# A nanobody against a DUF3151 domain-containing protein

The surface this nanobody covers on its target, a DUF3151 domain-containing protein from Actinomycetes, has two parts: a group of helices mixing nonpolar and charged side chains, and a loop presenting a lysine and a phenylalanine. All structures and binding outcomes described here are computed, not measured.

Target sequence: MLAEGALADDKTVTAYAYARTGYHRGLDQLRRHGWKGFGPVPYSHQPNRGFLRCVAALARAAAAIGETDEYGRCLDLLDDCDPAARPALGL

Starting nanobody: QVQLVESGGGLVQAGGSLRLSCAASGSISSIDNMGWYRQAPGKQRELVAAILDDGSTDYADSVKGRFTISRGNAKNTVYLQMNSLSVEDTAVYYCAASIEIETKAFGFKLPTTYWGQGTQVTVSS

Co-folded model of the target and the binder:
Amino acid sequence: MLAEGALADDKTVTAYAYARTGYHRGLDQLRRHGWKGFGPVPYSHQPNRGFLRCVAALARAAAAIGETDEYGRCLDLLDDCDPAARPALGL
Amino acid sequence: QVQLVESGGGLVQAGGSLRLSCAASGSISSIDNMGWYRQAPGKQRELVAAILDDGSTDYADSVKGRFTISRGNAKNTVYLQMNSLSVEDTAVYYCAASIEIETKAFGFKLPTTYWGQGTQVTVSS
């Protein structure tokens, strides 16, 4: 029953809200530059790091509320973007 | 889960044509967008062509007018017709599929990309 305790934390909710907003903004920017929801998003390219950090934050939020399927999906997205992103972001 | 298998690569003379195919299997009803990327040795993987779920297409400037992307009737197959090939088109070509999967906890969709293993296209002069 980890999820109910984690969901009550205002800091967790606030961090999630920022990560979600940054994720959507980063996704819009990627799509404007030709990303079609697939293909490399290298962590070594500085403009990509904000997006990748937001995906990492979403992964951490999913873990904190016990949503292991959502956690796995966020990790898969990081790996699909760049296999180096997870180690670099501590995941 | 989606698996992608490319076919149709090979050796072709400059000026020639090839048609690449990519067959998707698994959870194919959820595929949104499909496309082709290529990677020449020592270069970054680059978008060649994409076809979205609404049928709209996008092409790299270097292939416009020569390459045509299309989707099969069941949306589980994508094709790349490559005409007027030149040495610069030599690369490994990768099929890609994007699936946007709703998150249960967050209420928004998260893109997931599946990649094929690649098929070699070599254009000889």
């Amino acid at each position: 029953m980890l999820a109910e305790g984690a969901l009550a934390d205002d800091k967790t909710v606030t961090a999630y809200a920022y990560a979600r907003t940054g994720y959507h903004r980063g996704l819009d920017q990627l799509r404007r530059h030709g990303w079609k929801g697939f293909g490399p998003v290298p962590y070594s390219h500085q403009p990509n790091r904000g997006f990748l950090r937001c995906v990492a934050a979403l992964a951490r939020a999913a873990a904190a509320i016990g949503e292991t399927d959502e956690y796995g999906r966020c990790l898969d997205l990081l790996d699909d973007c760049d296999p180096a992103a997870r180690p670099a972001l501590g995941l | 889960q989606v698996q992608l298998v490319e076919s149709g690569g090979g050796l072709v003379q400059a000026g020639g044509s090839l048609r690449l195919s990519c067959a998707a299997s698994g959870s194919i009803s959820s595929i949104d967008n499909m496309g082709w990327y290529r990677q020449a040795p020592g270069k970054q993987r680059e978008l060649v062509a994409a076809i979205l779920d609404d049928g709209s297409t996008d092409y790299a400037d270097s292939v416009k007018g020569r390459f045509t992307i299309s989707r099969g009737n069941a949306k589980n197959t994508v094709y790349l017709q490559m005409n007027s090939l030149s040495v610069e088109d030599t690369a490994v070509y990768y099929c890609a599929a994007s699936i946007e999967i709703e998150t249960k906890a967050f209420g928004f969709k998260l893109p997931t990309t599946y990649w094929g293993q690649g098929t070699q296209v070599t254009v000889s002069s």

Numbering runs sequentially along each chain, without an antibody scheme. The binder's long CDR3 loop lies across the helices, meeting target Tyr16, Tyr23, Glu70, Arg73 and their neighbours. Residues from all three CDRs and the framework gather around target Lys36 and Phe38. Each round mutates the working design, the best binder so far, and is judged against it. Mutations carry forward only when the variant ranks higher.

## Round 1: Position 107

Mutating binder glycine 107 to asparagine leaves the ranking about the same. The glycine has no steady contact with the target, and the asparagine only grazes target Tyr16 and Arg20, apparently adding little.

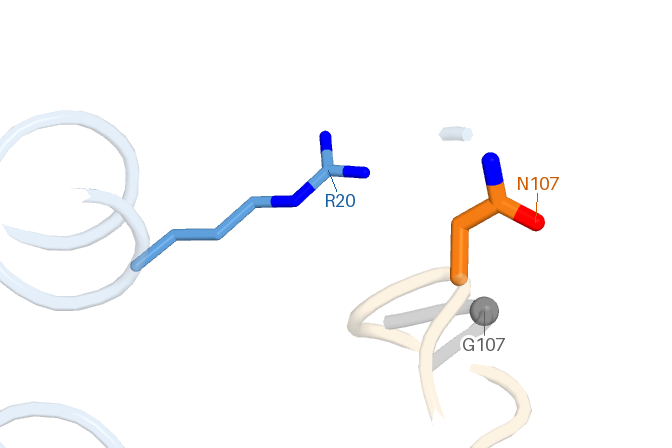
Glycine 107 to asparagine beside target Arg20, with the old side chain in gray, the new in orange and the target's residues in blue. Throughout, dashed lines are the polar contacts of just the one model drawn; only those that persist from model to model count as bonds in the text.

## Round 2: Position 106

Changing binder phenylalanine 106 to tryptophan makes no appreciable difference in silico. Phe106 rests against target Tyr16 and Ala62, with a backbone hydrogen bond to Tyr16. The larger ring touches target Leu2, Tyr16 and Ile65 without that bond, seemingly an even exchange.

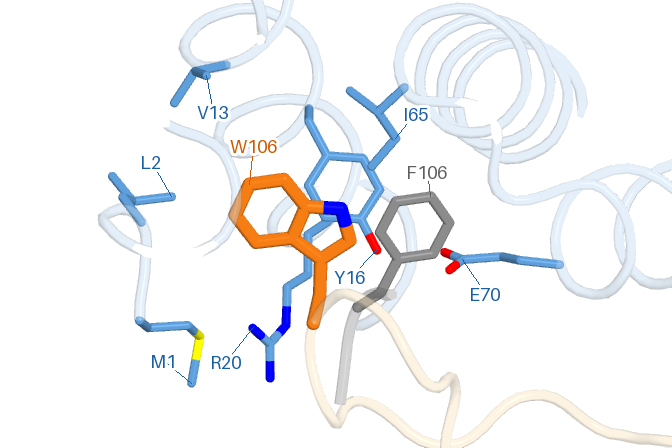
Phenylalanine 106 to tryptophan, with target Leu2, Tyr16 and Ile65.

## Round 3: Position 108

With binder phenylalanine 108 mutated to arginine, the design ranks lower. The ring sits among target Tyr16, Arg20, Tyr23, His24 and Leu58, whereas the variant cannot be placed reliably. A positive charge probably suits this largely aromatic pocket poorly, especially beside Arg20.

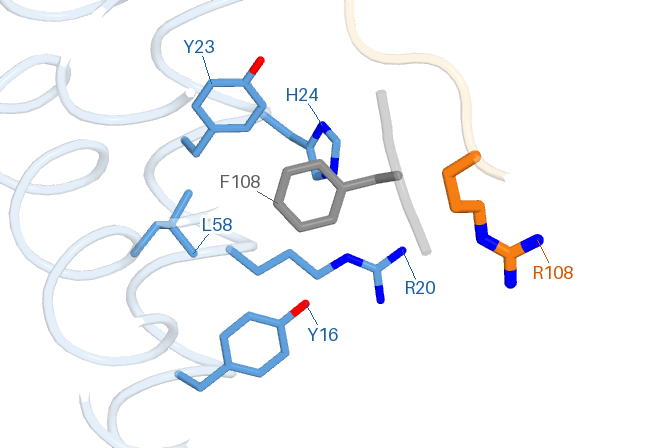
Phenylalanine 108 to arginine, laid onto the earlier design's pose, with target Tyr16, Arg20, Tyr23, His24 and Leu58.

## Round 4: Position 103

Binder threonine 103 to arginine is expected to hurt. Threonine lies against target Glu70, and although arginine could in principle pair with that acid, no dependable binding geometry emerges. Its bulk may be responsible, but the contacts do not settle the cause.

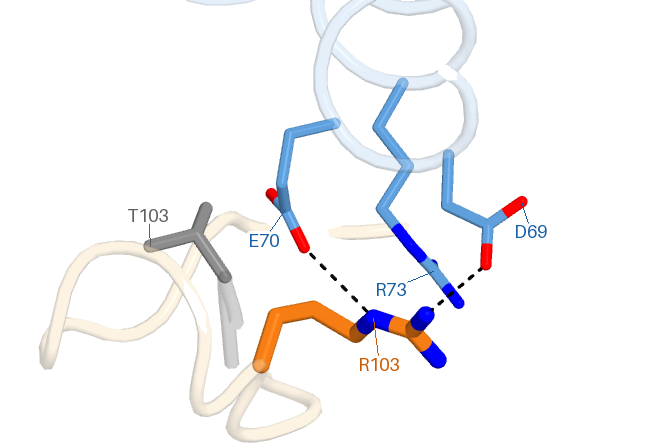
Threonine 103 to arginine, near target Asp69, Glu70 and Arg73.

## Round 5: Position 105

The mutation of binder alanine 105 to serine leaves the modelled interaction about as strong as before. Serine keeps alanine's contact with target Glu67 and adds a hydrogen bond to it. That bond may merely replace those both groups would otherwise make with water.

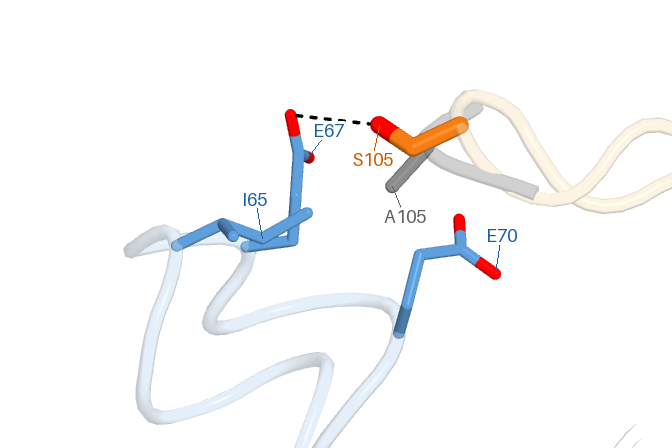
Alanine 105 to serine, with target Ile65, Glu67 and Glu70.

## Round 6: Position 111

When binder proline 111 changes to leucine, the modelled interface improves. Proline touches target Leu77; leucine instead meets target Trp35 and makes a backbone hydrogen bond to target Tyr23. Leucine has the backbone NH that proline lacks, as well as a longer nonpolar reach, and either could contribute. Leu111 enters the working design.

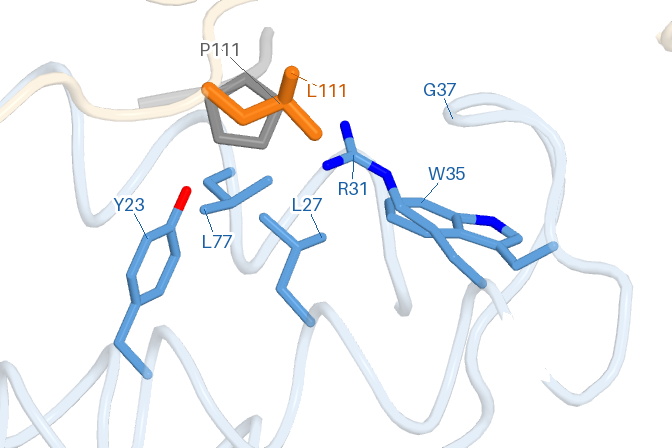
Proline 111 to leucine, with target Tyr23, Trp35 and Leu77.

## Round 7: Positions 106 and 108

A binder combining phenylalanine 106 to serine with phenylalanine 108 to glycine underperforms in silico. Ser106 gives up target Tyr16, Ala61 and Ala62, keeps Leu58 and gains a backbone hydrogen bond to Glu70. Gly108 vacates the aromatic pocket, only brushing target Arg20. Binder Ile101 and Leu110 also lose backbone bonds to target Arg73. Lost ring packing is a likely cause, though this round alone cannot apportion it.

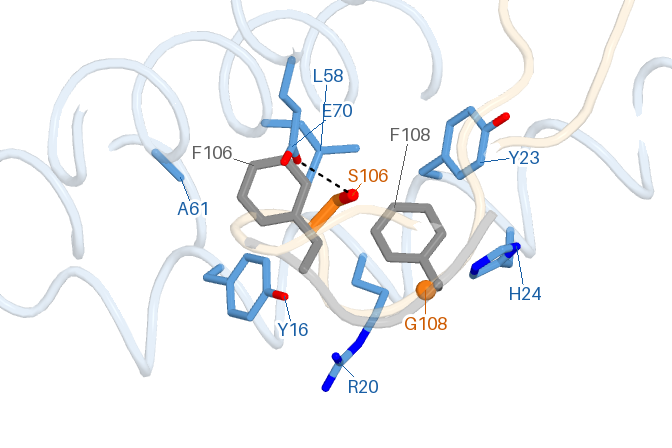
Phenylalanine 106 to serine and phenylalanine 108 to glycine, with target Tyr16, Arg20, Tyr23, Leu58 and Glu70.

## Round 8: Position 112

Binder threonine 112 to aspartate ranks level with the working design. A hydrogen bond to target Arg73 becomes a salt bridge. Elsewhere, binder Lys104 pairs with target Asp69, while binder Leu47 and Ser98 lose touch with target Phe38. The gains and losses may cancel.

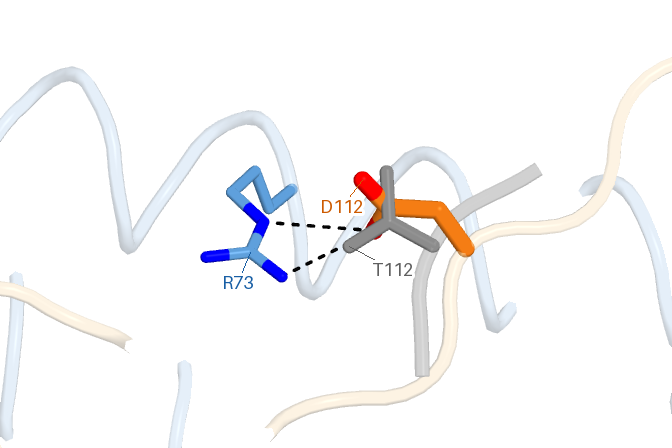
Threonine 112 to aspartate, beside target Arg73.

## Round 9: Position 33

In the binder's CDR1, asparagine 33 to glycine has little predicted effect. Asparagine hydrogen-bonds to the backbone of target Lys36 and leans on target Phe38, while glycine scarcely reaches that ring. The hydrogen bond therefore appears dispensable.

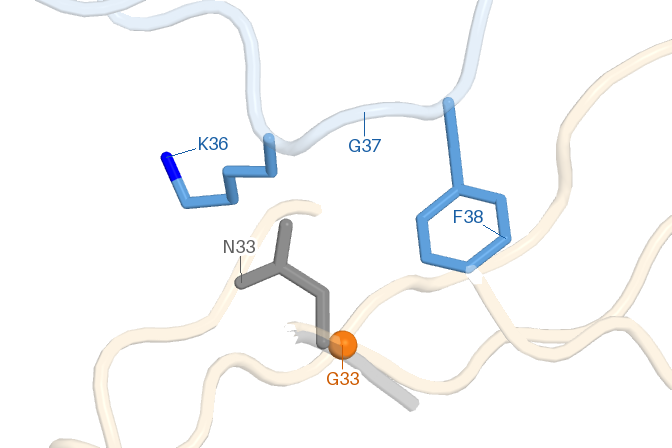
Asparagine 33 to glycine, with target Lys36, Gly37 and Phe38.

## Round 10: Position 33

Mutating binder asparagine 33 to aspartate weakens the modelled interaction. Contact with target Phe38 remains, but the bond to the Lys36 backbone goes, as does the backbone bond from binder Lys104 to target Glu70. Since glycine loses the Lys36 bond without penalty, the likelier problem is a negative charge partly shielded from water beside the ring.

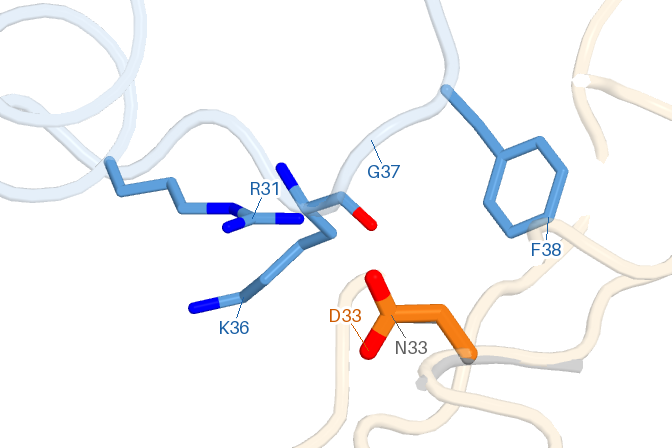
Asparagine 33 to aspartate, with target Arg31, Lys36 and Phe38.

## Round 11: Position 111

Binder leucine 111 to phenylalanine ranks far lower. Leucine fits against target Trp35 and bonds through its backbone to target Tyr23; with phenylalanine, the complex has no trustworthy arrangement. Both residues are hydrophobic, which suggests that the space cannot take a larger, rigid ring.

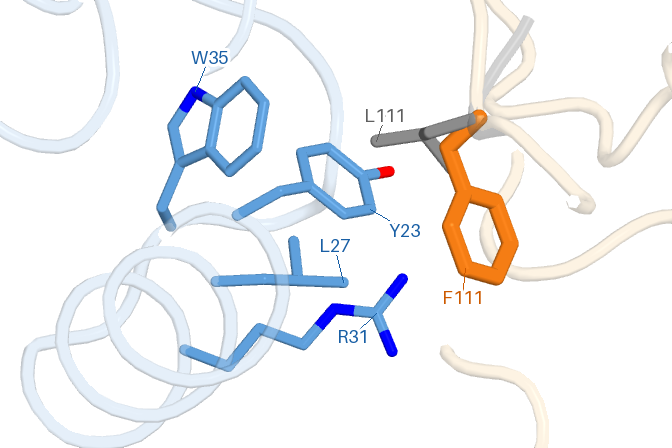
Leucine 111 to phenylalanine, with target Tyr23, Leu27, Arg31 and Trp35.

## Round 12: Position 106

On its own, binder phenylalanine 106 to serine is about neutral in silico. Serine lets go of target Leu58, Ala61 and Ala62 but still touches Tyr16, and its backbone hydrogen bond moves from target Tyr16 to Arg20. This tolerance points to the removal of binder Phe108 as the probable cause of the decline in round 7.

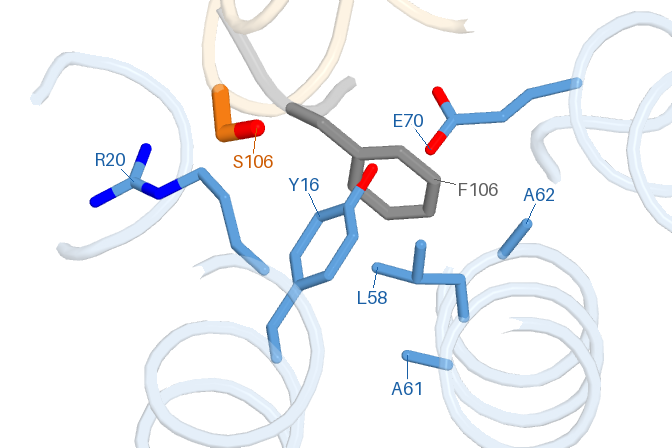
Phenylalanine 106 to serine, with target Tyr16, Arg20, Leu58, Ala61 and Ala62.

## Round 13: Position 110

With binder leucine 110 changed to isoleucine, the modelled interface deteriorates. Isoleucine retains contact with target Tyr23, Arg73 and Cys74 and adds Leu77. However, binder positions 101, 102 and 110 all lose their backbone hydrogen bonds to Arg73. Branching closer to the backbone may shift CDR3 enough to outweigh the extra packing.

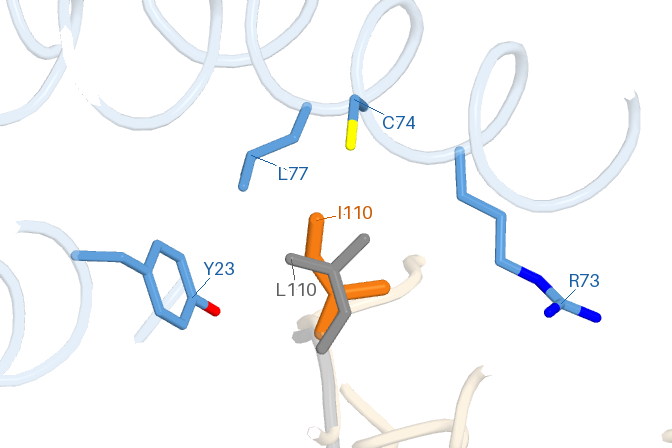
Leucine 110 to isoleucine, with target Tyr23, Arg73, Cys74 and Leu77.

## Round 14: Position 108

Binder phenylalanine 108 to proline is expected to hurt severely. The variant has no credible placement on the target. Proline removes the ring held among target Tyr16, Tyr23 and His24, and its constrained backbone may also distort CDR3.

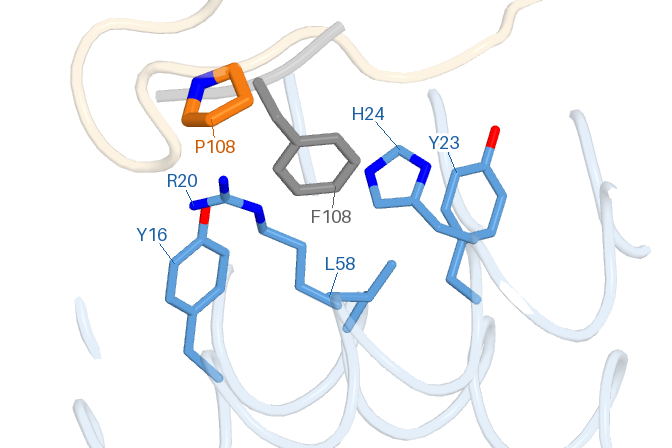
Phenylalanine 108 to proline, with target Tyr16, Arg20, Tyr23, His24 and Leu58.

## Round 15: Positions 110 and 111

Together, binder leucine 110 to isoleucine and leucine 111 to valine rank lower. Ile110 keeps target Tyr23 but exchanges Arg73 and Cys74 for Leu77. Val111 holds its backbone bond to Tyr23 while trading target Trp35 for Leu27 and Gly37. The backbone bonds to Arg73 disappear as in round 13, so isoleucine could explain the result, leaving valine's own effect unknown.

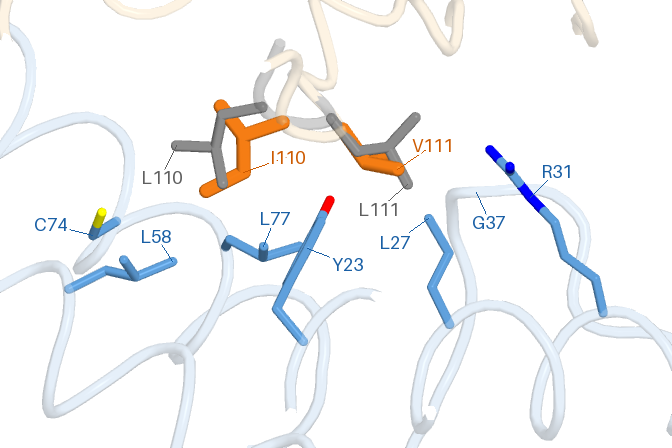
Leucine 110 to isoleucine and leucine 111 to valine, with target Tyr23, Leu27, Gly37, Cys74 and Leu77.

## Round 16: Positions 28 and 104

A binder pairing isoleucine 28 to valine with lysine 104 to phenylalanine outperforms the working design in silico. Position 28, in CDR1, makes no lasting target contact in either form. Lys104 offers only a backbone hydrogen bond to target Glu70; Phe104 keeps it and settles against target Tyr16, Ile65, Glu67 and Glu70. Nearby, binder Ala105 gains contact with Tyr16 as Phe106 loses it.

The new ring plausibly helps by covering nonpolar surface, including the glutamates' carbon stems, although neither mutation is tested alone. Both carry forward.

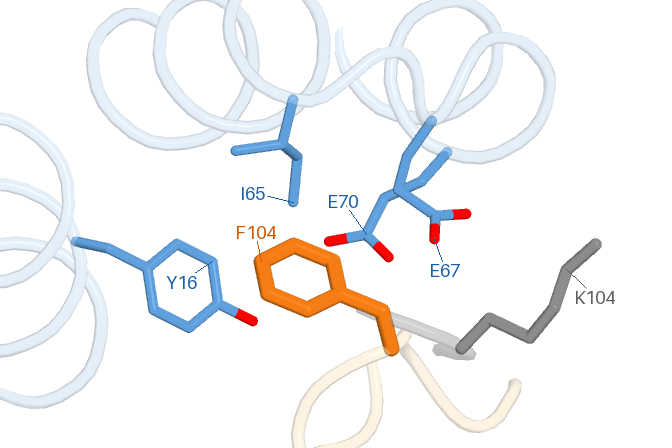
Lysine 104 to phenylalanine, with target Tyr16, Ile65, Glu67 and Glu70.

## Round 17: Position 52

In the binder's CDR2, leucine 52 to tyrosine makes the modelled interaction stronger. Leucine touches only target Lys36, whereas tyrosine spans Lys36 and Phe38. Binder Asp54 gains a salt bridge and Ser56 a hydrogen bond to Lys36, while binder Asn33 loses its bond to that residue's backbone. The broad ring may steady the lysine's chain so that its charged tip meets these partners. Tyr52 joins the working design.

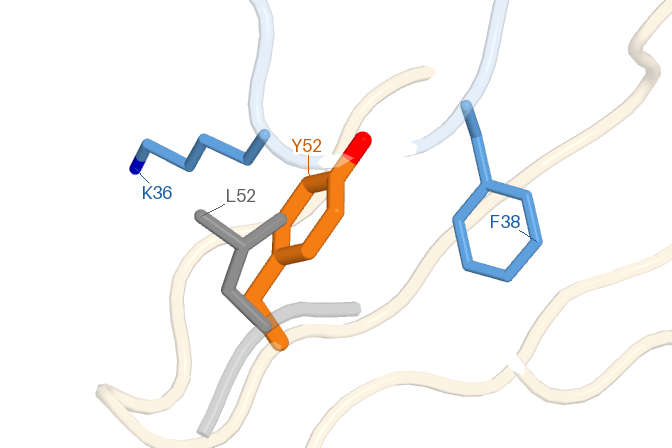
Leucine 52 to tyrosine, with target Lys36 and Phe38.

## Round 18: Position 110

Binder leucine 110 to glutamate underperforms by a wide margin in silico. Leucine nestles against target Tyr23, Arg73 and Cys74, while the variant's position on the target is uncertain. Burying a carboxylate here probably costs more than pairing with Arg73 could repay.

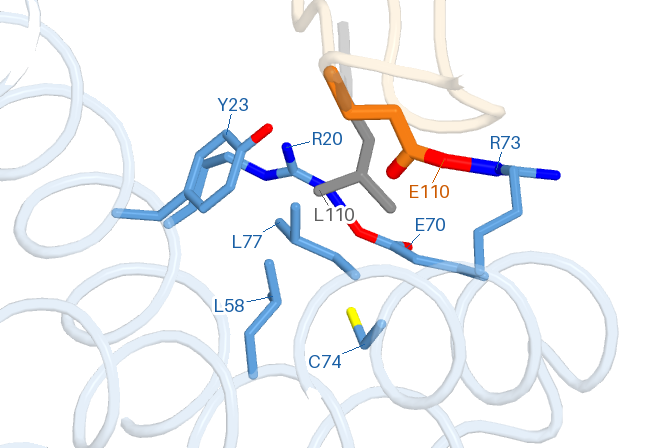
Leucine 110 to glutamate, with target Tyr23, Glu70, Arg73 and Cys74.

## The final design

The best design is the one from round 17, which ranks far higher than the starting nanobody. It carries isoleucine 28 to valine, leucine 52 to tyrosine, lysine 104 to phenylalanine and proline 111 to leucine.

Final sequence: QVQLVESGGGLVQAGGSLRLSCAASGSVSSIDNMGWYRQAPGKQRELVAAIYDDGSTDYADSVKGRFTISRGNAKNTVYLQMNSLSVEDTAVYYCAASIEIETFAFGFKLLTTYWGQGTQVTVSS

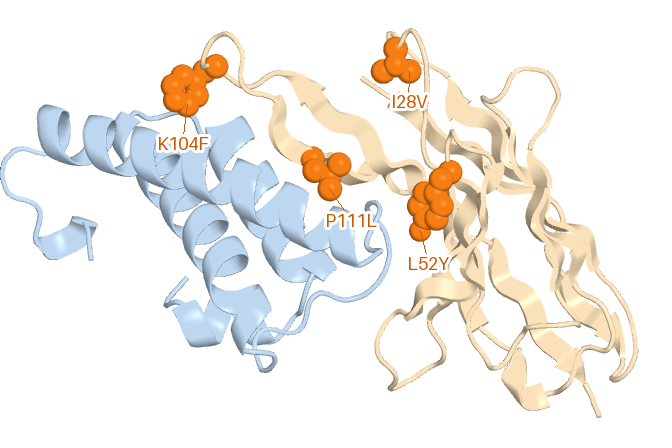
The whole final complex, with the target in pale blue, the binder in pale orange and side chains that differ from the start as orange spheres.

## What this target wants from a binder

On the target's helices, the predictions favor closely fitted hydrophobic side chains from CDR3. Binder Phe108 fills the pocket lined by target Tyr16, Tyr23 and His24. Leucine is preferred at binder position 110, where it appears to support backbone bonding to target Arg73, and at 111, where it reaches target Trp35. An aromatic ring at 104, against target Tyr16 and Ile65, probably adds to this core.

At the target's loop, they favor tyrosine at binder position 52, covering target Lys36 and Phe38, with binder Asp54 and Ser56 as polar partners for the lysine. Binder position 106 accepts both small and large side chains, and the polar changes tried at 105, 107 and 112 bring no clear gain, even when they form a hydrogen bond or salt bridge.

The predictions disfavor removing the binder's ring at 108, placing isoleucine or glutamate at 110, and enlarging 111 to phenylalanine, as well as arginine at 103 and aspartate at 33. Across these mutations, the modelled interface gains more from well-shaped nonpolar contact than from added charge.